# Designing a minibinder against a Nocardioidaceae polyketide cyclase

The starting design is a helical minibinder of 65 residues that rests on a largely hydrophobic patch of its target, a polyketide cyclase from Nocardioidaceae. Every structure and binding effect described here is a prediction made by computer, not a measurement.

Target sequence: MGPVFAFGGRWFVPASPSAVHDVLVDLEHYPDWWPQVVAVASLGPDDARVLCRSVLPYTLDLVLHAADRSPSRLEVGVSGDLIGSVCFKLTPADDGRGTHLDLDQEVTVPGLLGLAAYAAGPVLRWNHHRMMAGCVAGLSARLSARSG

Starting design: DIDMDEIMDAMNEDQQERFFKILRMIVKGADREEAKDILYDLYKEVGGKSEQIRKYFKILDKVLN

Backbone model:
Amino acid sequence: MGPVFAFGGRWFVPASPSAVHDVLVDLEHYPDWWPQVVAVASLGPDDARVLCRSVLPYTLDLVLHAADRSPSRLEVGVSGDLIGSVCFKLTPADDGRGTHLDLDQEVTVPGLLGLAAYAAGPVLRWNHHRMMAGCVAGLSARLSARSG
Amino acid sequence: DIDMDEIMDAMNEDQQERFFKILRMIVKGADREEAKDILYDLYKEVGGKSEQIRKYFKILDKVLN
């Protein structure tokens, strides 16, 4: 069986948890603010097809399933080019004017095994951090423009 | 152990594109001989810039052989 790639981290967004949550649950508008997200199509109330720019492969084609949309926690099942789950936790910061965004991602890449998986890991982690940097920058810009 | 930021920063855009091409060939499991040729040429260009590059490119060489 292929290895599970576990990526995680903590980021800060200068907007309230409810404002961040409202943007994150609105999957259809991800391409408007998240630089790496190319397209989103709804497949149902809890499901969407998402195309993301990446380095491995150049375009990720994913199906996302929203399993939890609690105000402080978003859990999403992932299938397609990656298989696994992503969990976002939203915690107040700066007296509620900011958000700590914690992410735990556990995914496998179908067909990626052995030494090739070992070699790919560092690049996948690097790309993950670039994706999240784009997410945080995009969230910050979108929520800053709305408030200003 | 592997500092991918250092590796990326040591390469220009053309070198990075060739680097990602090698990795895509590895993940796809195809074009081994072409990937080896690209890796060898890229190593000649950037291998002297960083110990991280030399360390990581040895891993890629092992994957391809």

The target offers a helical surface running from L115 to W126, flanked by loops that carry V55 to Y58 and L112. The binder's I2, in a loop, and M4, D5 and M8, in helix 1, gather around target P122, V123 and W126. Helix 2 presents F19, F20, L23, R24, I26 and V27, bridging the target's helical surface and loops. From helix 4, binder Y56, I59, K62 and V63 cover target L115, A116, Y118 and A119.

All mutations are in the binder, and any residue numbered above 100 belongs to the target. Each design is made from and compared with the reference, the best design so far.

1. I2K with F19E is predicted to weaken binding greatly. In the reference, binder I2 lies against target P122 and binder F19 against V123, whereas the mutant cannot be placed reliably on the target. Both mutations put a charge where a nonpolar contact had been, and the cost of removing water from those charges is a likely cause.

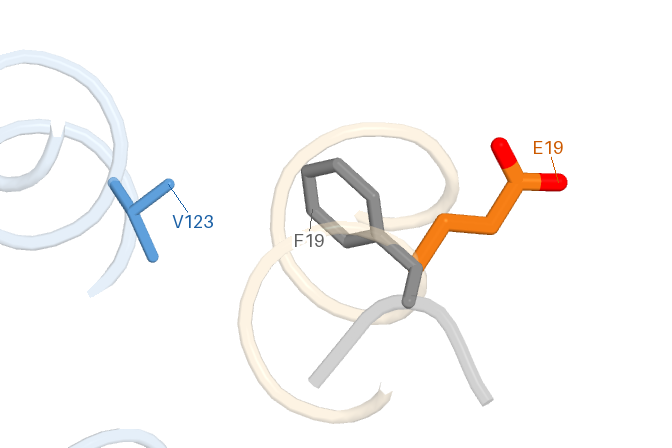
F19E near target V123, with the variant laid onto the reference pose; in close-ups the old side chain is gray, the new one orange and target residues blue. In every panel, a dashed line is a polar contact in that particular model; the discussion ignores those that don't recur across predictions.

2. M4L with V27M is computed to be unfavorable. Binder L4 still meets P122, V123 and W126, and binder M27 still meets L112, but the contact between binder F19 and V123 disappears. Swapping one hydrophobic shape for another may disturb a neighbor even when the mutated residues keep their partners.

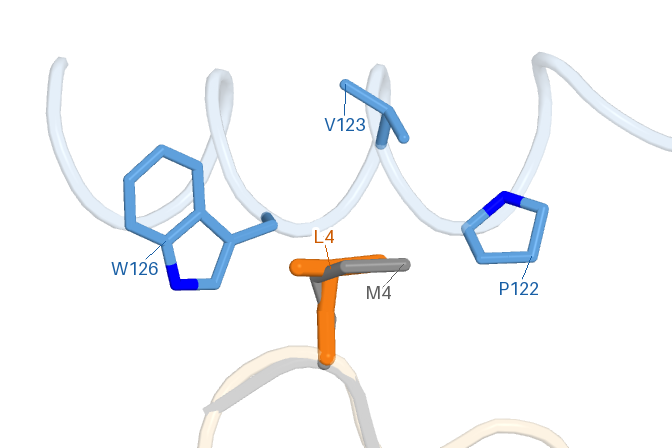
M4L beside target P122, V123 and W126.

3. With L23V and R24V, predicted binding is improved. Binder V23 keeps V123 but lets go of target L56. Position 24 gives up target L56 and a hydrogen bond to the backbone of target V55, and now rests on target P57 and Y58. Meanwhile binder F20 gains target L56, and binder Y56 gains V123. Shorter side chains may let these aromatic rings settle more closely. This design becomes the reference.

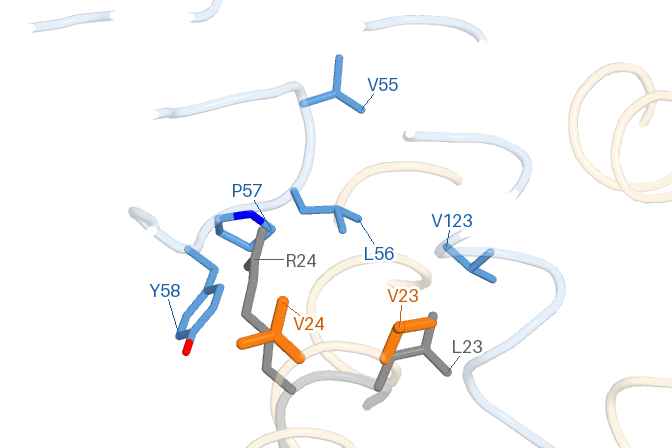
R24V and L23V with target V55, L56, P57, Y58 and V123.

4. M4I and Y56W together are computed to be strongly unfavorable. Binder M4 spans P122, V123 and W126, but isoleucine reaches only W126. Tryptophan at binder position 56 still lies on P122 and V123, yet it loses the tyrosine's hydrogen bond to the A119 backbone. Either loss could account for the result.

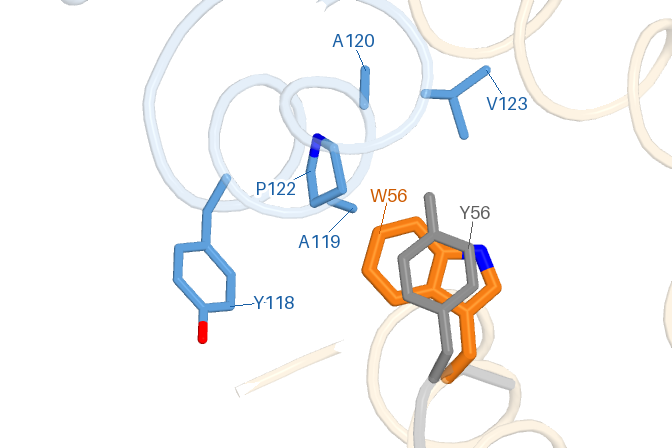
Y56W among target Y118, A119, A120, P122 and V123.

5. F20K with I26F is predicted to weaken binding. Binder F20 covers target V55, L56 and W126. Lysine keeps target L56 and forms a hydrogen bond to the backbone of target V55, but leaves W126. Binder F26 touches A119 as well as A116, while binder F19 and Y56 both lose V123. The new contacts apparently do not repay the lost aromatic packing.

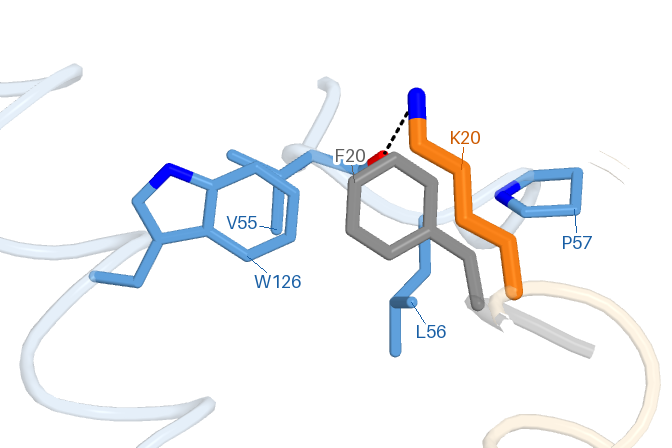
F20K beside target V55, L56, P57 and W126.

6. Predicted binding is reduced by V23L and V27A. Leucine at binder position 23 meets V123 just as valine does, but binder A27 no longer reaches L112. Elsewhere, binder F20, I26 and Y56 lose target L56, A116 and V123, respectively. The gains at binder F20 and Y56 in design 3 are thus undone, which suggests that they depend on a compact residue at 23.

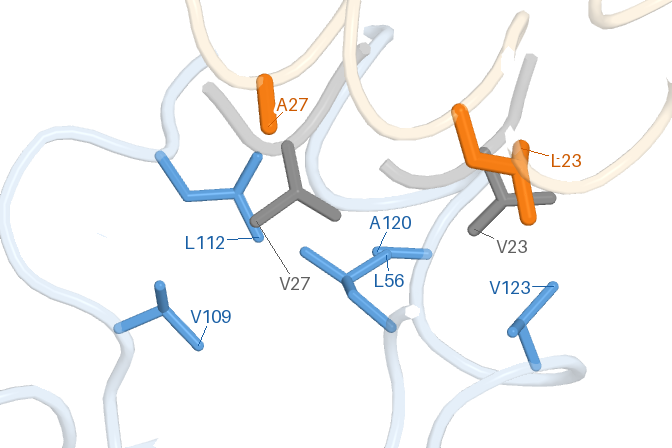
V23L and V27A with target L56, V109, L112, A120 and V123.

7. I2V with M4A sharply reduces predicted binding. No dependable bound arrangement emerges. In the reference, binder I2 and M4 share P122, and M4 also reaches V123 and W126. Trimming both side chains probably removes too much nonpolar surface from this end of the interface.

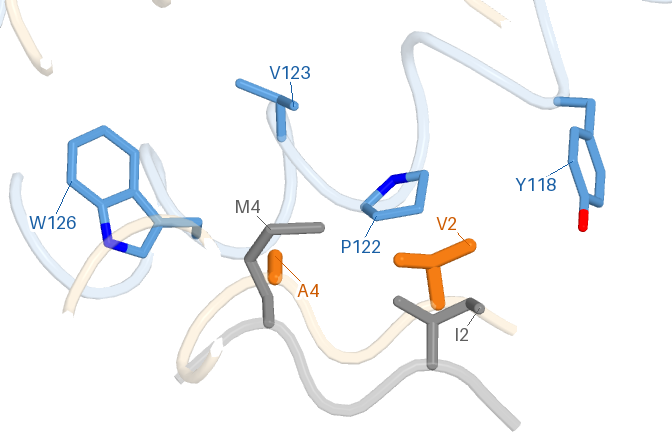
M4A and I2V near target Y118, P122, V123 and W126.

8. V27I with V63A is predicted to strengthen binding. The longer binder I27 moves from L112 to A120, while the smaller binder A63 keeps L115 and releases A116. Adding bulk at one site and removing it at another may match the contour of the target helix better, although the two effects cannot be separated. Both mutations pass into the reference.

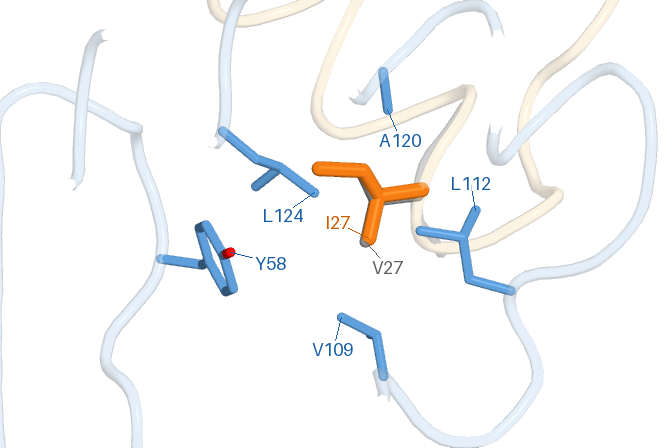
V27I among target Y58, V109, L112, A120 and L124.

9. The pair M4F and I59A is computed to be highly unfavorable. The binder's position on the target becomes uncertain, so only the old contacts offer clues. A rigid ring may fit poorly where the flexible binder M4 lies across P122, V123 and W126, and alanine probably cannot cover Y118 and A119 as binder I59 does.

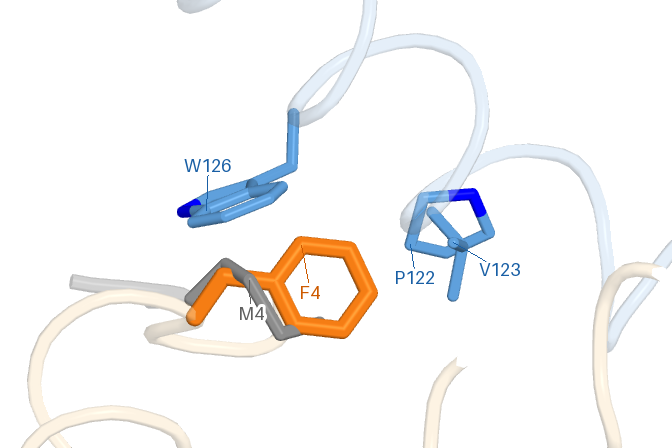
M4F with target P122, V123 and W126.

10. V24G with M25Y is computed to be favorable. Binder G24 only grazes target P57 and Y58, where valine had rested, and neither residue at binder position 25 makes a lasting target contact. Binder I27, however, gains target Y58. Removing the valine side chain may let that loop approach I27, but the contacts reveal no role for the new tyrosine. This design is the new reference.

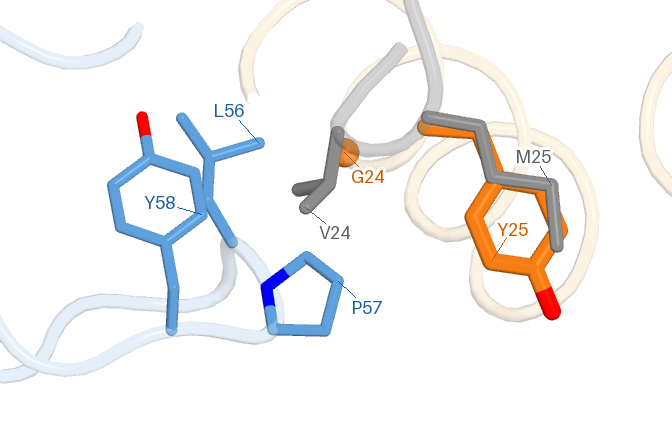
V24G and M25Y near target L56, P57 and Y58.

11. With K21A and I27L, predicted binding is reduced. Binder position 21 hardly meets target P57 in either form. Binder I27 now lies among target Y58, A120 and L124; leucine exchanges A120 for L112, and binder K28 loses its contact with target Y58. Because leucine and isoleucine are isomers, the position of the branch may matter here.

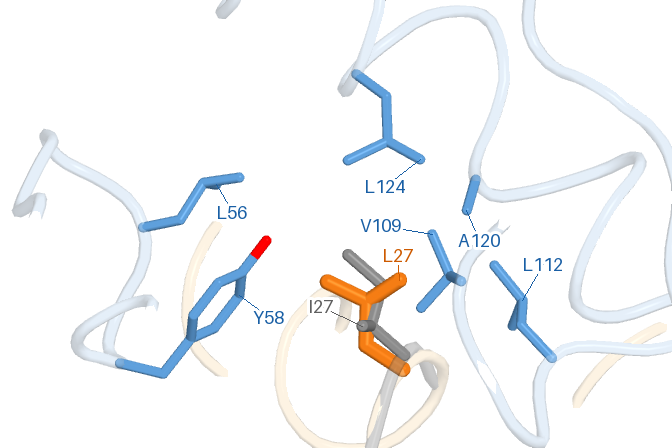
I27L among target L56, Y58, V109, L112, A120 and L124.

12. M8L with A63Y is predicted to weaken binding. Binder L8 keeps the methionine's contact with W126. Binder Y63 extends beyond L115 to A116 and A119, and binder F20 and L60 gain V123 and A119, respectively. These added contacts do not explain the decline, and they show that touching more of the target need not improve a design.

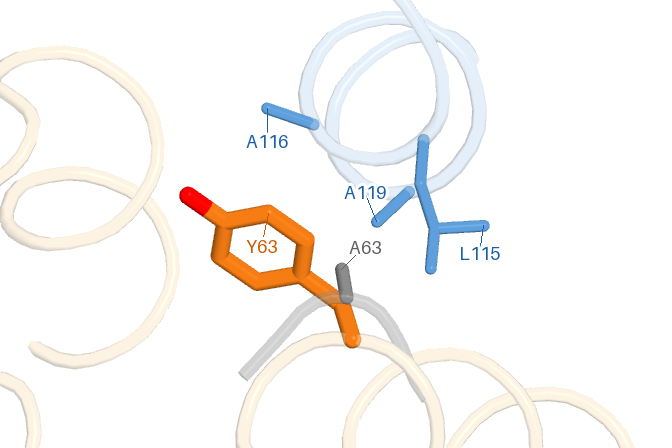
A63Y beside target L115, A116 and A119.

13. Predicted binding falls steeply with I26Y and K62R. Lysine and arginine at binder position 62 both merely brush L115. Binder Y26 keeps A116 and adds A119, but its neighbor I27 loses A120. An aromatic residue at 26 also accompanies lost contacts in design 5, so a ring here may hold helix 2 away from the target.

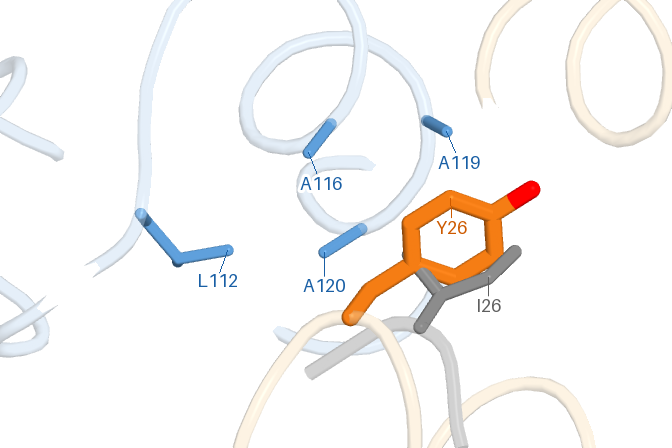
I26Y with target L112, A116, A119 and A120.

14. I2L with Y56V is predicted to weaken binding severely. The complex cannot be modelled with confidence. Valine lacks the reach that binder Y56 uses to cover P122 and V123, and has no hydroxyl to offer the A119 backbone. Together with design 4, this suggests that the tyrosine matters, though changing binder I2 against P122 may also contribute.

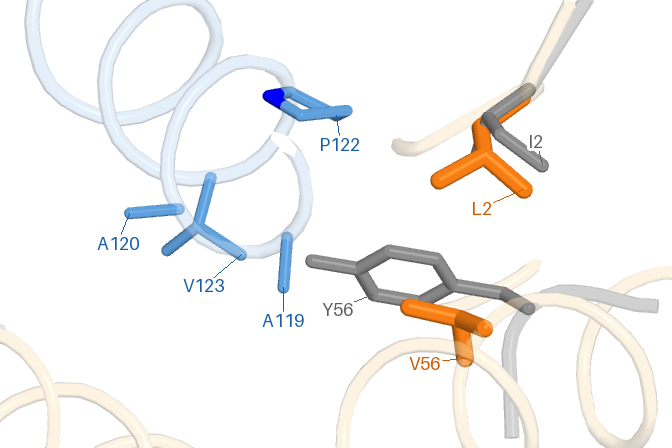
Y56V and I2L near target A119, A120, P122 and V123.

15. V23S and A63D are computed to be very unfavorable in combination. Binder S23 still touches V123, placing a polar hydroxyl near a nonpolar side chain. Binder D63 keeps L115, adds A116 and A119, and forms a hydrogen bond with the A116 backbone. Binder I26 and I27 lose A116 and A120, respectively. Partly burying two polar groups probably costs more than that bond returns.

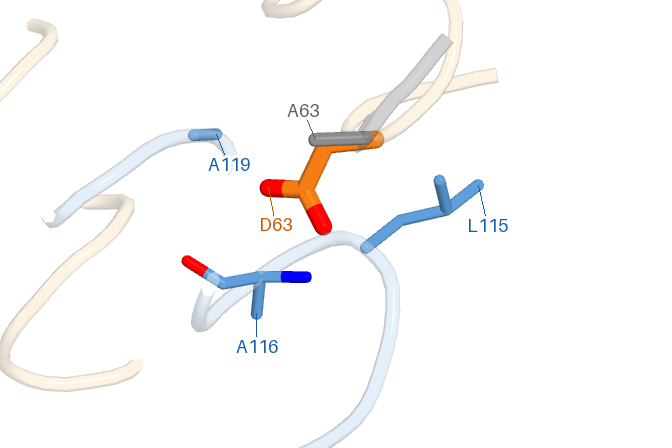
A63D in design 15, with target L115, A116 and A119.

16. K21Y with A63D reduces predicted binding. Binder Y21, like the lysine, scarcely reaches target P57, and binder D63 repeats its contacts from design 15. This time binder I26 and I27 keep their partners and the decline is smaller. The comparison suggests that aspartate carries a cost of its own and that V23S adds to it in design 15.

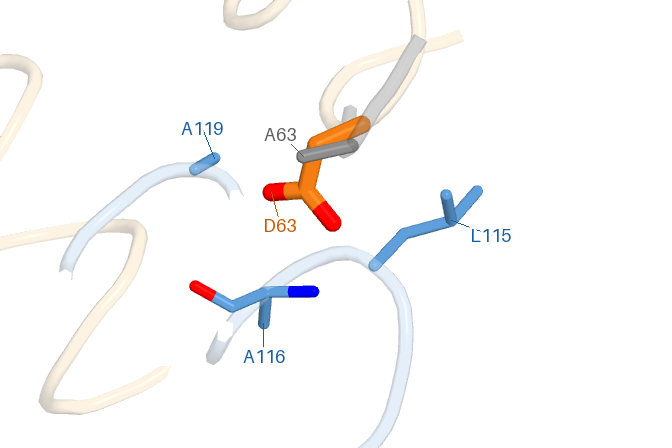
A63D in design 16, with target L115, A116 and A119.

17. With V23W and I59Y, predicted binding is greatly reduced. Binder W23 spreads from V123 onto A119 and A120, while binder Y59 retains Y118 and A119. Binder A63 gains A116, but binder I26 loses it, and I27 loses both A120 and L124. The large indole ring plausibly acts as a wedge that displaces its neighbors.

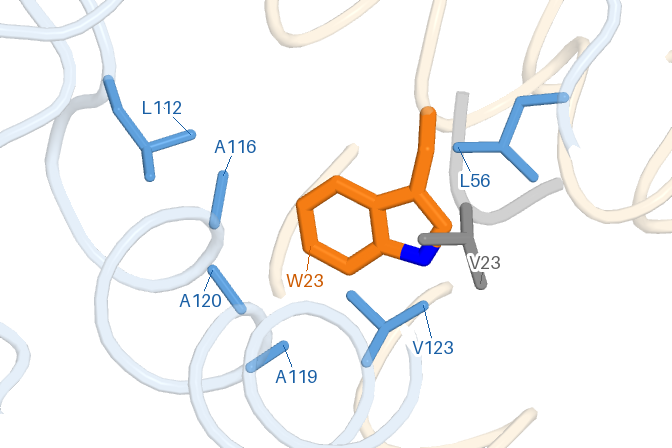
V23W among target L56, L112, A116, A119, A120 and V123.

18. F19I with K62I is computed to be unfavorable. Binder I19 only skims V123, which the phenylalanine had covered. Binder I62 makes firmer contact with L115 than lysine does, and binder V23 and I27 gain A120 and L112, respectively. These additions seem not to replace the ring against V123, and the reference is unchanged.

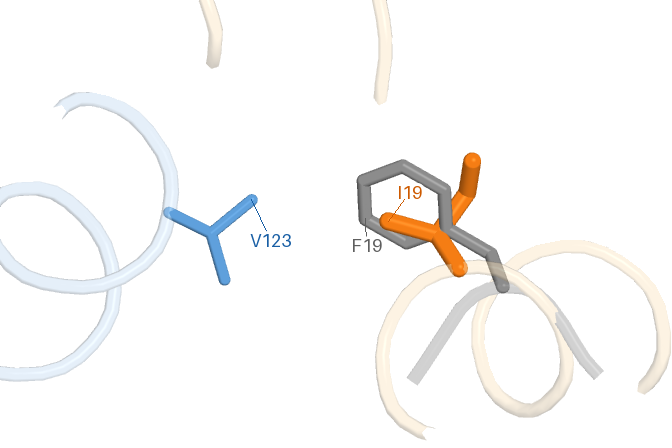
F19I beside target V123.

The best design overall is design 10, which differs from the start by L23V, R24G, M25Y, V27I and V63A. Its predicted binding is much stronger than that of the starting design, and its interface is modelled with confidence.

Final design: DIDMDEIMDAMNEDQQERFFKIVGYIIKGADREEAKDILYDLYKEVGGKSEQIRKYFKILDKALN

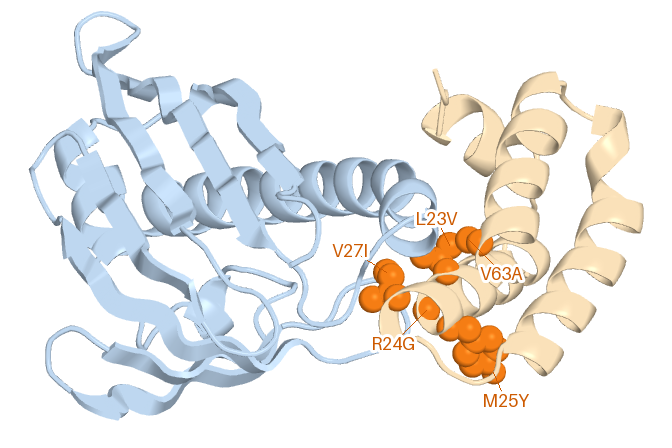
The whole final complex, with the target pale blue, the binder pale orange and side chains that differ from the start as orange spheres.

The predictions favor a closely fitted, mostly nonpolar binding face, although mutations made in pairs leave each single preference an inference. Binder I2, M4 and M8 supply aliphatic and flexible side chains for target P122, V123 and W126. Binder F19 and F20 supply aromatic rings, the first for V123 and the second for target V55, L56 and W126. Binder Y56 combines packing against P122 and V123 with a hydrogen bond to the A119 backbone, while binder I26 covers A116 and I59 covers Y118 and A119.

Around these residues, the favored binder has valine at 23, glycine at 24 and alanine at 63, with isoleucine at 27 reaching target Y58, A120 and L124, and K28 also resting on target Y58. The predictions argue against rings at binder positions 23, 26 and 63, against shortening M4 or Y56, and against charged or polar replacements in the nonpolar face, even when they add a hydrogen bond.